# Minibinder design against a pyridoxamine 5'-phosphate oxidase domain protein

The target was a bacterial pyridoxamine 5'-phosphate oxidase N-terminal domain-containing protein.

Target sequence: MGYHLGMEPWVQALLGSARRGALATLSPDGRPQAVPVCFALCEGAVVTPIDEKPKSGRPLGRLRNIARNPRVCLLVDHWDEDWSALAWVRVEGSARVLARGDAHPAALAALREKYPQYRTMALEERPLIVIDAEHIVAWRAVP

Starting minibinder: DLLEELLDLVRRNSAAVYVLARAAAQQFGVDIPPDFDPNSPADVAAFREILRSQPESVIQEAYDLLFLDDEELERRRRAQ

Predicted starting complex, target first:
């Protein structure tokens, strides 16, 4: 498990309020691939659930990518037509997979606090991705 | 050696353990406990021994599951 880097208050606020991030993983031949995910901060890590069942039992592409190479990146941004309000945060780290969400009750609680839609989903039975944040890089247009 | 590549991968990567153990149980007919934990060192060690006991054809399928791209996997599923 990597070291958790400290966060400025505005970075923590952006990660807490943003509803969607882009999770980057690597394809078999090393190409970057990114998909939108829901996520939450929990105990110094980023948690993101697998909230859909794969068809025919085939694992999702991002799980296969992480299985080959656990290094991942989550990009979260605030877009605004007033460019002085632009900001983004990039969380770089390694992903772990818990076979069941009920192995991490605090993560499920954090996700359900942030996303009311998850309160009626059986996240307990689905895998959960845990990203140990090793580096956090952040930028905003006006400090 | 495909077996050694898989064994090295599952030693260090719980996502690899999760994907391979689930495929072993669901697709390859291997007996994996329902409470298997990809983050338990004991369960991972047991899974590594299960991999060592598998025929070469199962090892090839497991490798292909991880390392073939999505288009090639879809072609193989349709051909089955």
């Amino acid at each position: 498990m990597g070291y958790h880097l400290g966060m400025e208050p505005w970075v923590q606020a952006l990660l807490g309020s943003a509803r969607r991030g882009a999770l980057a993983t690597l394809s078999p031949d090393g190409r970057p691939q990114a998909v939108p995910v829901c996520f939450a901060l929990c105990e110094g890590a980023v948690v993101t659930p697998i909230d859909e069942k794969p068809k025919s039992g085939r694992p999702l592409g991002r799980l296969r990518n992480i299985a080959r190479n656990p290094r991942v990146c989550l990009l979260v941004d605030h877009w605004d037509e007033d460019w002085s309000a632009l900001a983004w945060v990039r969380v770089e780290g390694s992903a772990r997979v818990l076979a069941r969400g009920d192995a991490h009750p605090a993560a499920l609680a954090a996700l359900r606090e942030k996303y009311p839609q998850y309160r009626t989903m059986a996240l307990e039975e689905r895998p959960l991705i845990v990203i140990d944040a090793e580096h956090i890089v952040a930028w905003r247009a006006v400090p | 050696d495909l077996l050694e590549e898989l064994l090295d991968l599952v030693r260090r990567n719980s996502a690899a353990v999760y994907v391979l153990a689930r495929a072993a149980a669901q697709q390859f007919g291997v007996d994996i406990p329902p409470d298997f934990d990809p983050n338990s060192p004991a369960d991972v060690a047991a899974f590594r021994e299960i991999l060592r006991s598998q025929p070469e054809s199962v090892i090839q399928e497991a490798y292909d599951l991880l390392f073939l791209d999505d288009e090639e996997l879809e072609r193989r599923r349709r051909a089955q």

All structures and binding outcomes here were computed predictions, and none was measured in an experiment.

## Helix 2, helix 4 and the N13 loop

The first candidate combined A16L/Y18I/L66E/F67A, and contact with the target was predicted to weaken sharply. In the starting binder, A16 rested against target A67, and Y18 lay across target V97, A99 and P127. On helix 4, the L66 backbone hydrogen-bonded to target R68, and F67 leaned on that same arginine. The variant could not be placed reliably on the target. With both helices changed at once, no single replacement could be blamed, and the starting design stayed.

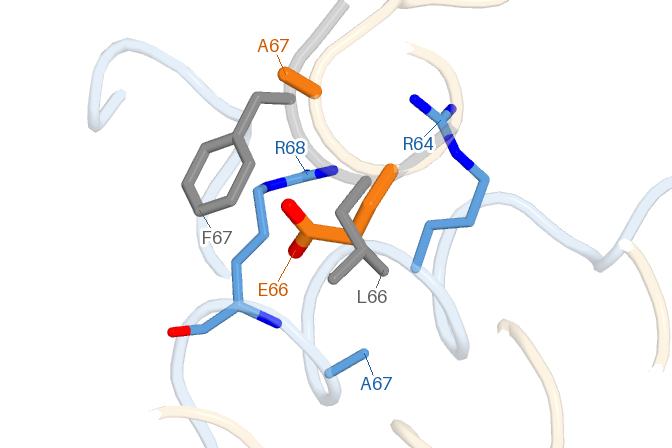
L66E/F67A laid onto the earlier pose near target R64, A67 and R68, with old side chains gray, new ones orange and target residues blue. In every panel, a dashed line is a polar contact in that particular model; the text counts only contacts that most of the models share.

The Y18M variant seemed, by prediction, to bind far less strongly than the starting design, and it was dropped. The tyrosine had covered the nonpolar patch of target V97, A99 and P127, whereas methionine gave no dependable binding arrangement. Methionine is hydrophobic too, so the patch probably needed the breadth and rigidity of a ring.

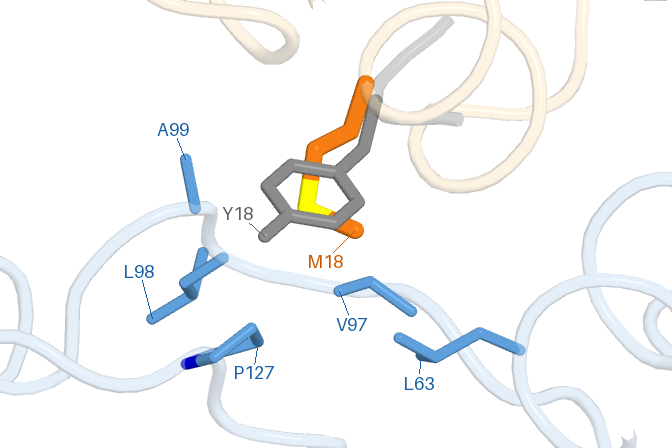
Y18M beside target L63, V97, L98, A99 and P127.

When N13D was modeled, the complex was destabilized, so asparagine stayed. Binder N13, in the loop before helix 2, had hydrogen-bonded to the backbone of target I66 and A67 and touched target A67 and P70. Aspartate retained only the packing against A67, and a new contact between binder Y18 and target L63 did not compensate. The likely reason was that an amide can donate hydrogen bonds to backbone carbonyls, while a carboxylate of nearly the same shape cannot.

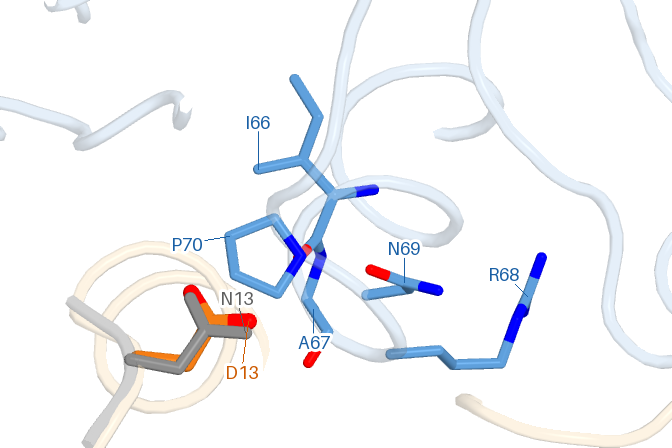
N13D next to target I66, A67, R68, N69 and P70.

With A16I applied, contact with the target was expected to weaken greatly, and the replacement was discarded. The small methyl of binder A16 had sat directly against target A67, and with isoleucine no trustworthy complex emerged. A branched side chain probably did not fit so close an approach, which also agreed with the result for the candidate containing A16L.

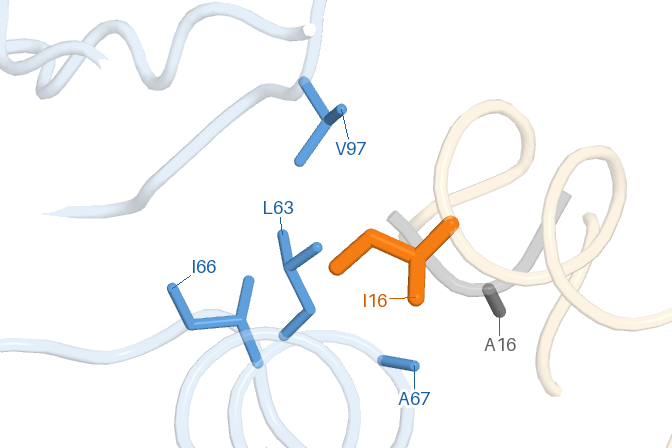
A16I laid onto the earlier pose among target L63, I66, A67 and V97.

S14M appeared in the predictions to bind much less strongly than the best design so far and was not kept. Binder S14, at the start of helix 2, had hydrogen-bonded to the backbone of V97 in a target strand. The methionine variant had no well-defined position on the target. Losing the hydroxyl and adding bulk beside the strand were both plausible causes.

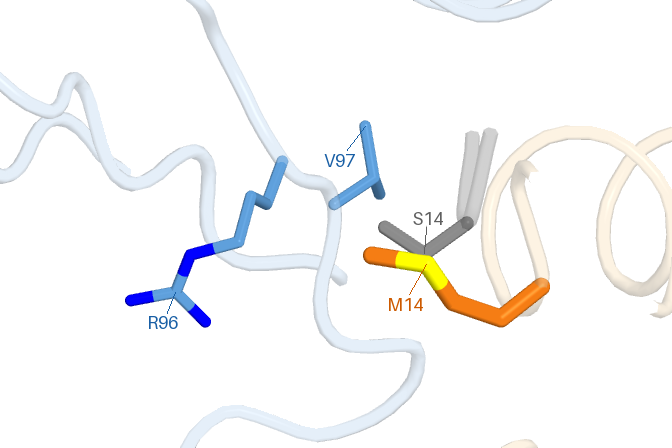
S14M beside target R96 and V97.

Modeling L66F destabilized the complex, and leucine was retained. Binder L66 had reached target R68 through a backbone hydrogen bond, which phenylalanine could in principle also make, yet the variant's docking was uncertain. The contacts did not explain this, although the ring might have disturbed how helix 4 sat within the binder.

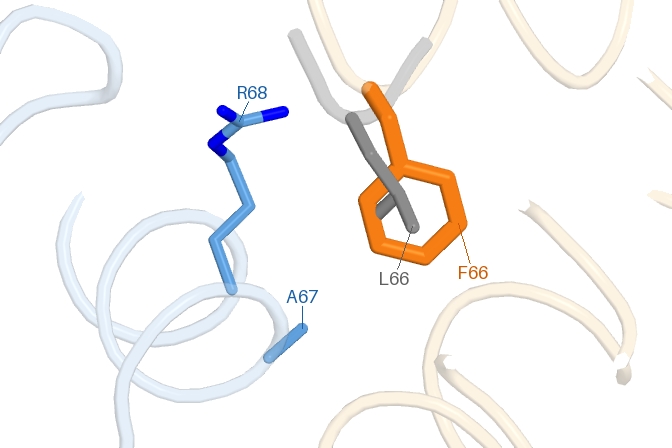
L66F near target A67 and R68.

Applying L9W/N13W/S14E/A15D was predicted to weaken contact severely, leaving the starting design in place. Binder L9 had lain against target R68, N13 and S14 had bonded to the target's backbone, and A15 had nestled among target I66, A67 and V97. No credible bound structure remained. The candidate put bulky rings and negative charges into a snug region, including a carboxylate at a nonpolar spot, but their effects could not be separated.

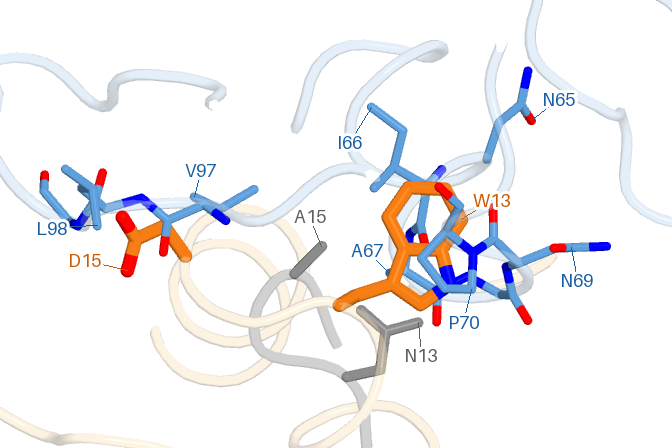
N13W/A15D laid onto the earlier pose, with target residues N65 to P70 and V97 to A99.

## Along helix 2 and across to helix 5

The Q26E variant seemed to bind more strongly in the model than the starting design, and it became the best design so far. Binder Q26 had only grazed target G57, and glutamate made no lasting contact with the target, so no direct interaction accounted for the gain. A negative charge might have suited the neighborhood of target R58, but no salt bridge was seen.

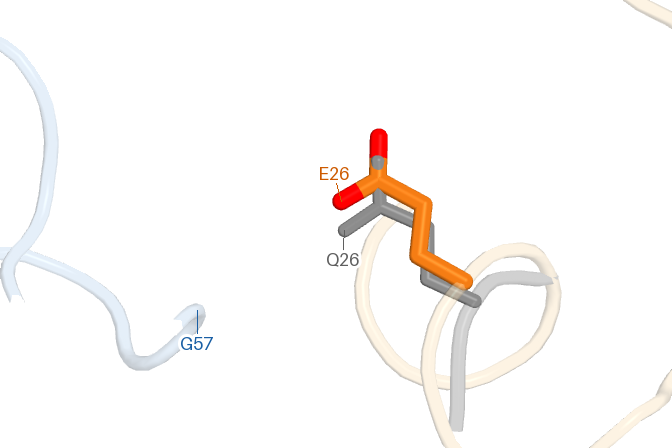
Q26E near target G57.

When S14D/V19R/N39A/R77Y was modeled on the Q26E design, the complex was greatly destabilized, and the set was rejected. Binder S14 and N39 had both hydrogen-bonded to the backbone of target V97, V19 had fitted against target P59, L63 and A67, and R77 had sat near the like-charged target R58. The variant found no convincing placement. Any relief of that repulsion was probably outweighed by disrupting the bonds to V97 or by pushing arginine into a hydrophobic contact.

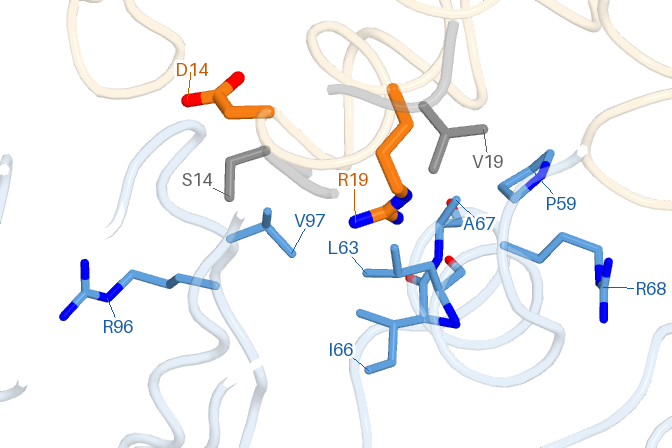
V19R/S14D laid onto the earlier pose near target P59, L63, I66, A67, R68, R96 and V97.

With A16G/L68Q/D70H/R77E, contact was expected to weaken substantially, and none of these replacements was carried forward. Binder G16 only brushed target A67, and binder V19 lost its hold on that residue. Binder Q68 preserved the backbone hydrogen bond to target R64. Binder H70 exchanged the aspartate's salt bridge to target R64 for a hydrogen bond, plus packing against target R58 and R64.

Binder E77 removed the like-charge pairing with target R58 without forming a stable contact, while binder D69 came close to the similarly charged target D29. Looser packing at target A67 and the missing salt bridge were reasonable suspects, though neither was tested alone.

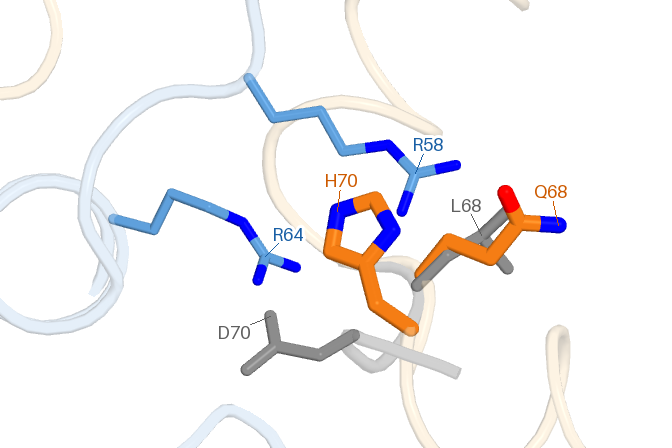
D70H/L68Q beside target R58 and R64.

## Helices 1 to 4 and the loop after helix 4

L2K appeared to bind more strongly than the best design so far, according to the prediction, and was kept alongside Q26E. Neither leucine nor lysine at this helix 1 position made sustained contact with the target. Elsewhere, binder D37 began to rest against target R100. The benefit was presumably indirect, perhaps a small adjustment of the binder's fold.

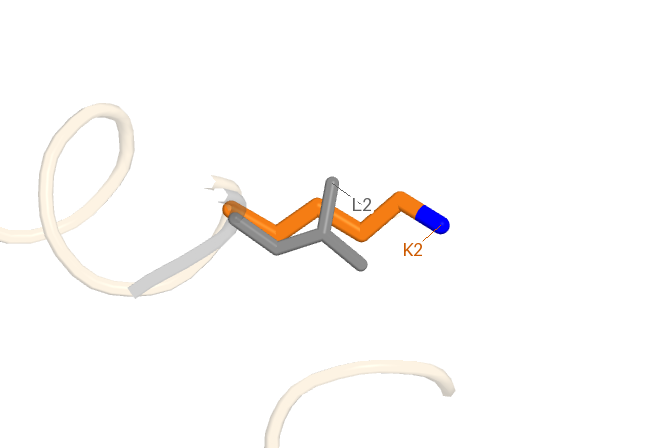
L2K, with no target residue close enough to be drawn.

When F67H was modeled, the complex was essentially unaffected, so the Q26E/L2K design stayed. Histidine lay against target R68 as phenylalanine had, and binder L65 picked up packing with target R64. Flat rings commonly pair well with arginine, and this site apparently accepted a smaller, more polar one.

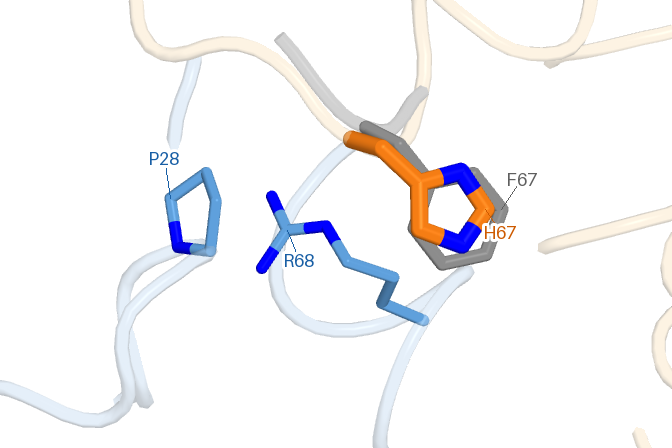
F67H beside target P28 and R68.

Once V17A was applied, contact with the target was predicted to strengthen, and the replacement was carried forward. Binder position 17 had no consistent target contact before or after, so the contacts offered no explanation. Alanine favors helices more than valine does, and it may have steadied the stretch of helix 2 that presented A15, A16 and Y18.

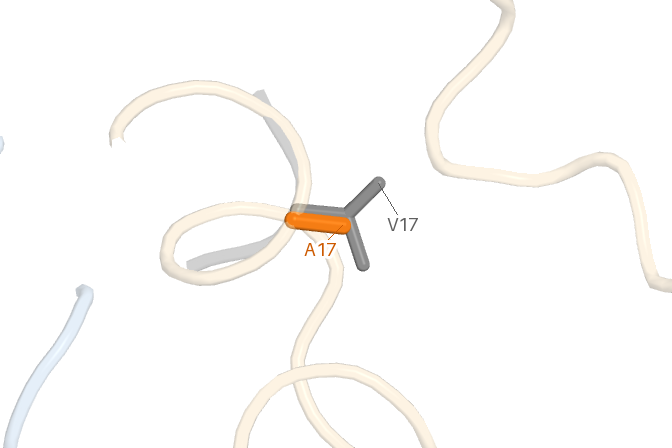
V17A, with no target residue near enough to be shown.

The S14V variant seemed far weaker in predicted binding than the best design so far and was set aside. Valine could not reproduce the serine's hydrogen bond to the backbone of target V97, and the binder no longer docked reliably. Valine is much shorter than methionine, so the two results together suggested a need for serine's hydroxyl, its very small size, or both.

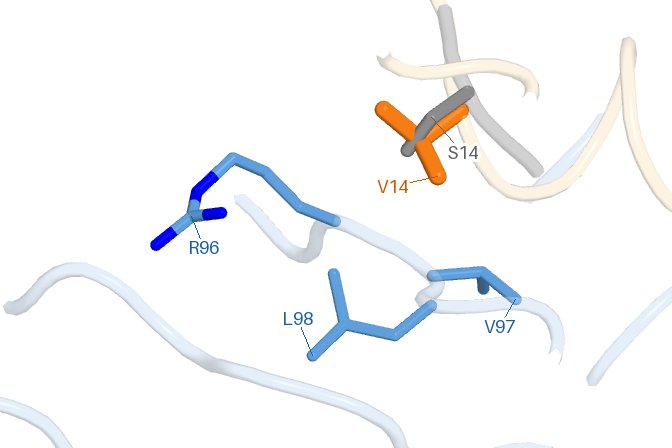
S14V laid onto the earlier pose beside target R96, V97 and L98.

Modeling E49A/F67H/D69T/R76K stabilized the complex, and this candidate became the best design so far. Binder positions 49 and 76 stayed out of regular contact with the target, and H67 retained the contact with target R68. Binder D69 had touched target P28, whereas T69 rested against target D29. Removing a negative charge near that aspartate was a plausible benefit. However, only F67H had been tried alone, with a neutral result, so the gain belonged to the set.

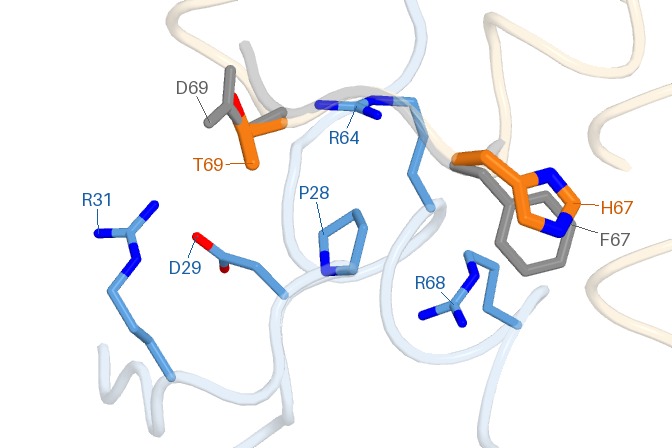
D69T/F67H near target P28, D29, R31, R64 and R68.

With T69V applied, contact was expected to weaken markedly, and threonine stayed. Valine still touched target D29, but binder L65 lost its backbone hydrogen bond to target R64. A new hydrogen bond from binder Q27 to the backbone of target G57 did not make up for it. Valine and threonine are similar in shape, so this loop probably needed a polar group, which the original aspartate had also supplied.

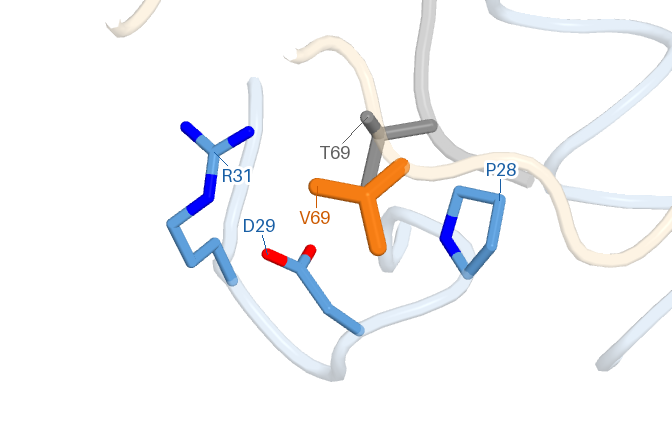
T69V beside target P28, D29 and R31.

## The whole interface

The best design overall carried L2K/V17A/Q26E/E49A/F67H/D69T/R76K. It was predicted to bind far better than the start, with a confidently modeled interface.

Final minibinder: DKLEELLDLVRRNSAAAYVLARAAAEQFGVDIPPDFDPNSPADVAAFRAILRSQPESVIQEAYDLLHLTDEELERKRRAQ

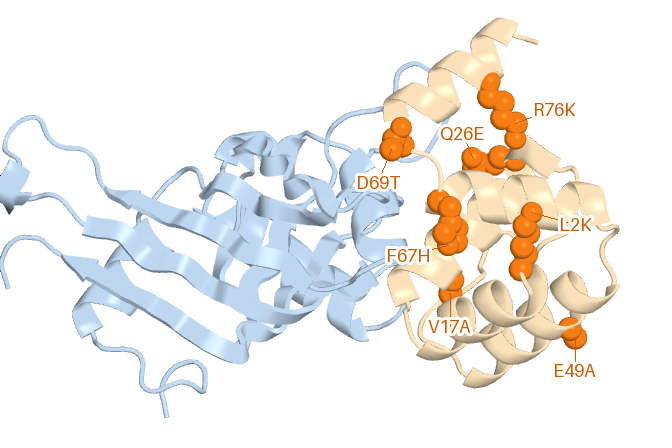
The final complex, with the target pale blue, the binder pale orange and side chains that differ from the start as orange spheres.

The predictions favored preserving the center of the interface, from binder N13 to V19. That meant an amide at 13 for the backbone of target I66 and A67, and serine at 14 for the backbone of target V97, which binder N39 also bonded. Alanine suited 16, and tyrosine suited 18 over target V97, A99 and P127. Binder A15 and V19 supplied compact nonpolar packing around target A67, though neither was varied alone.

Toward helices 4 and 5, the favored design had leucine at 66, a ring at 67 against target R68, and a small, neutral, polar residue at 69 beside target D29. The backbones of binder L65 and L68 hydrogen-bonded to target R64, while binder D70 and E71 formed salt bridges with target R64 and R31, respectively.

The predictions argued against extra bulk at binder 14, 16 or 66, an acid at 13, losing the ring at 18, and valine at 69. The single replacements that improved predicted binding, Q26E, L2K and V17A, all lay outside the main contacts and left those side chains intact.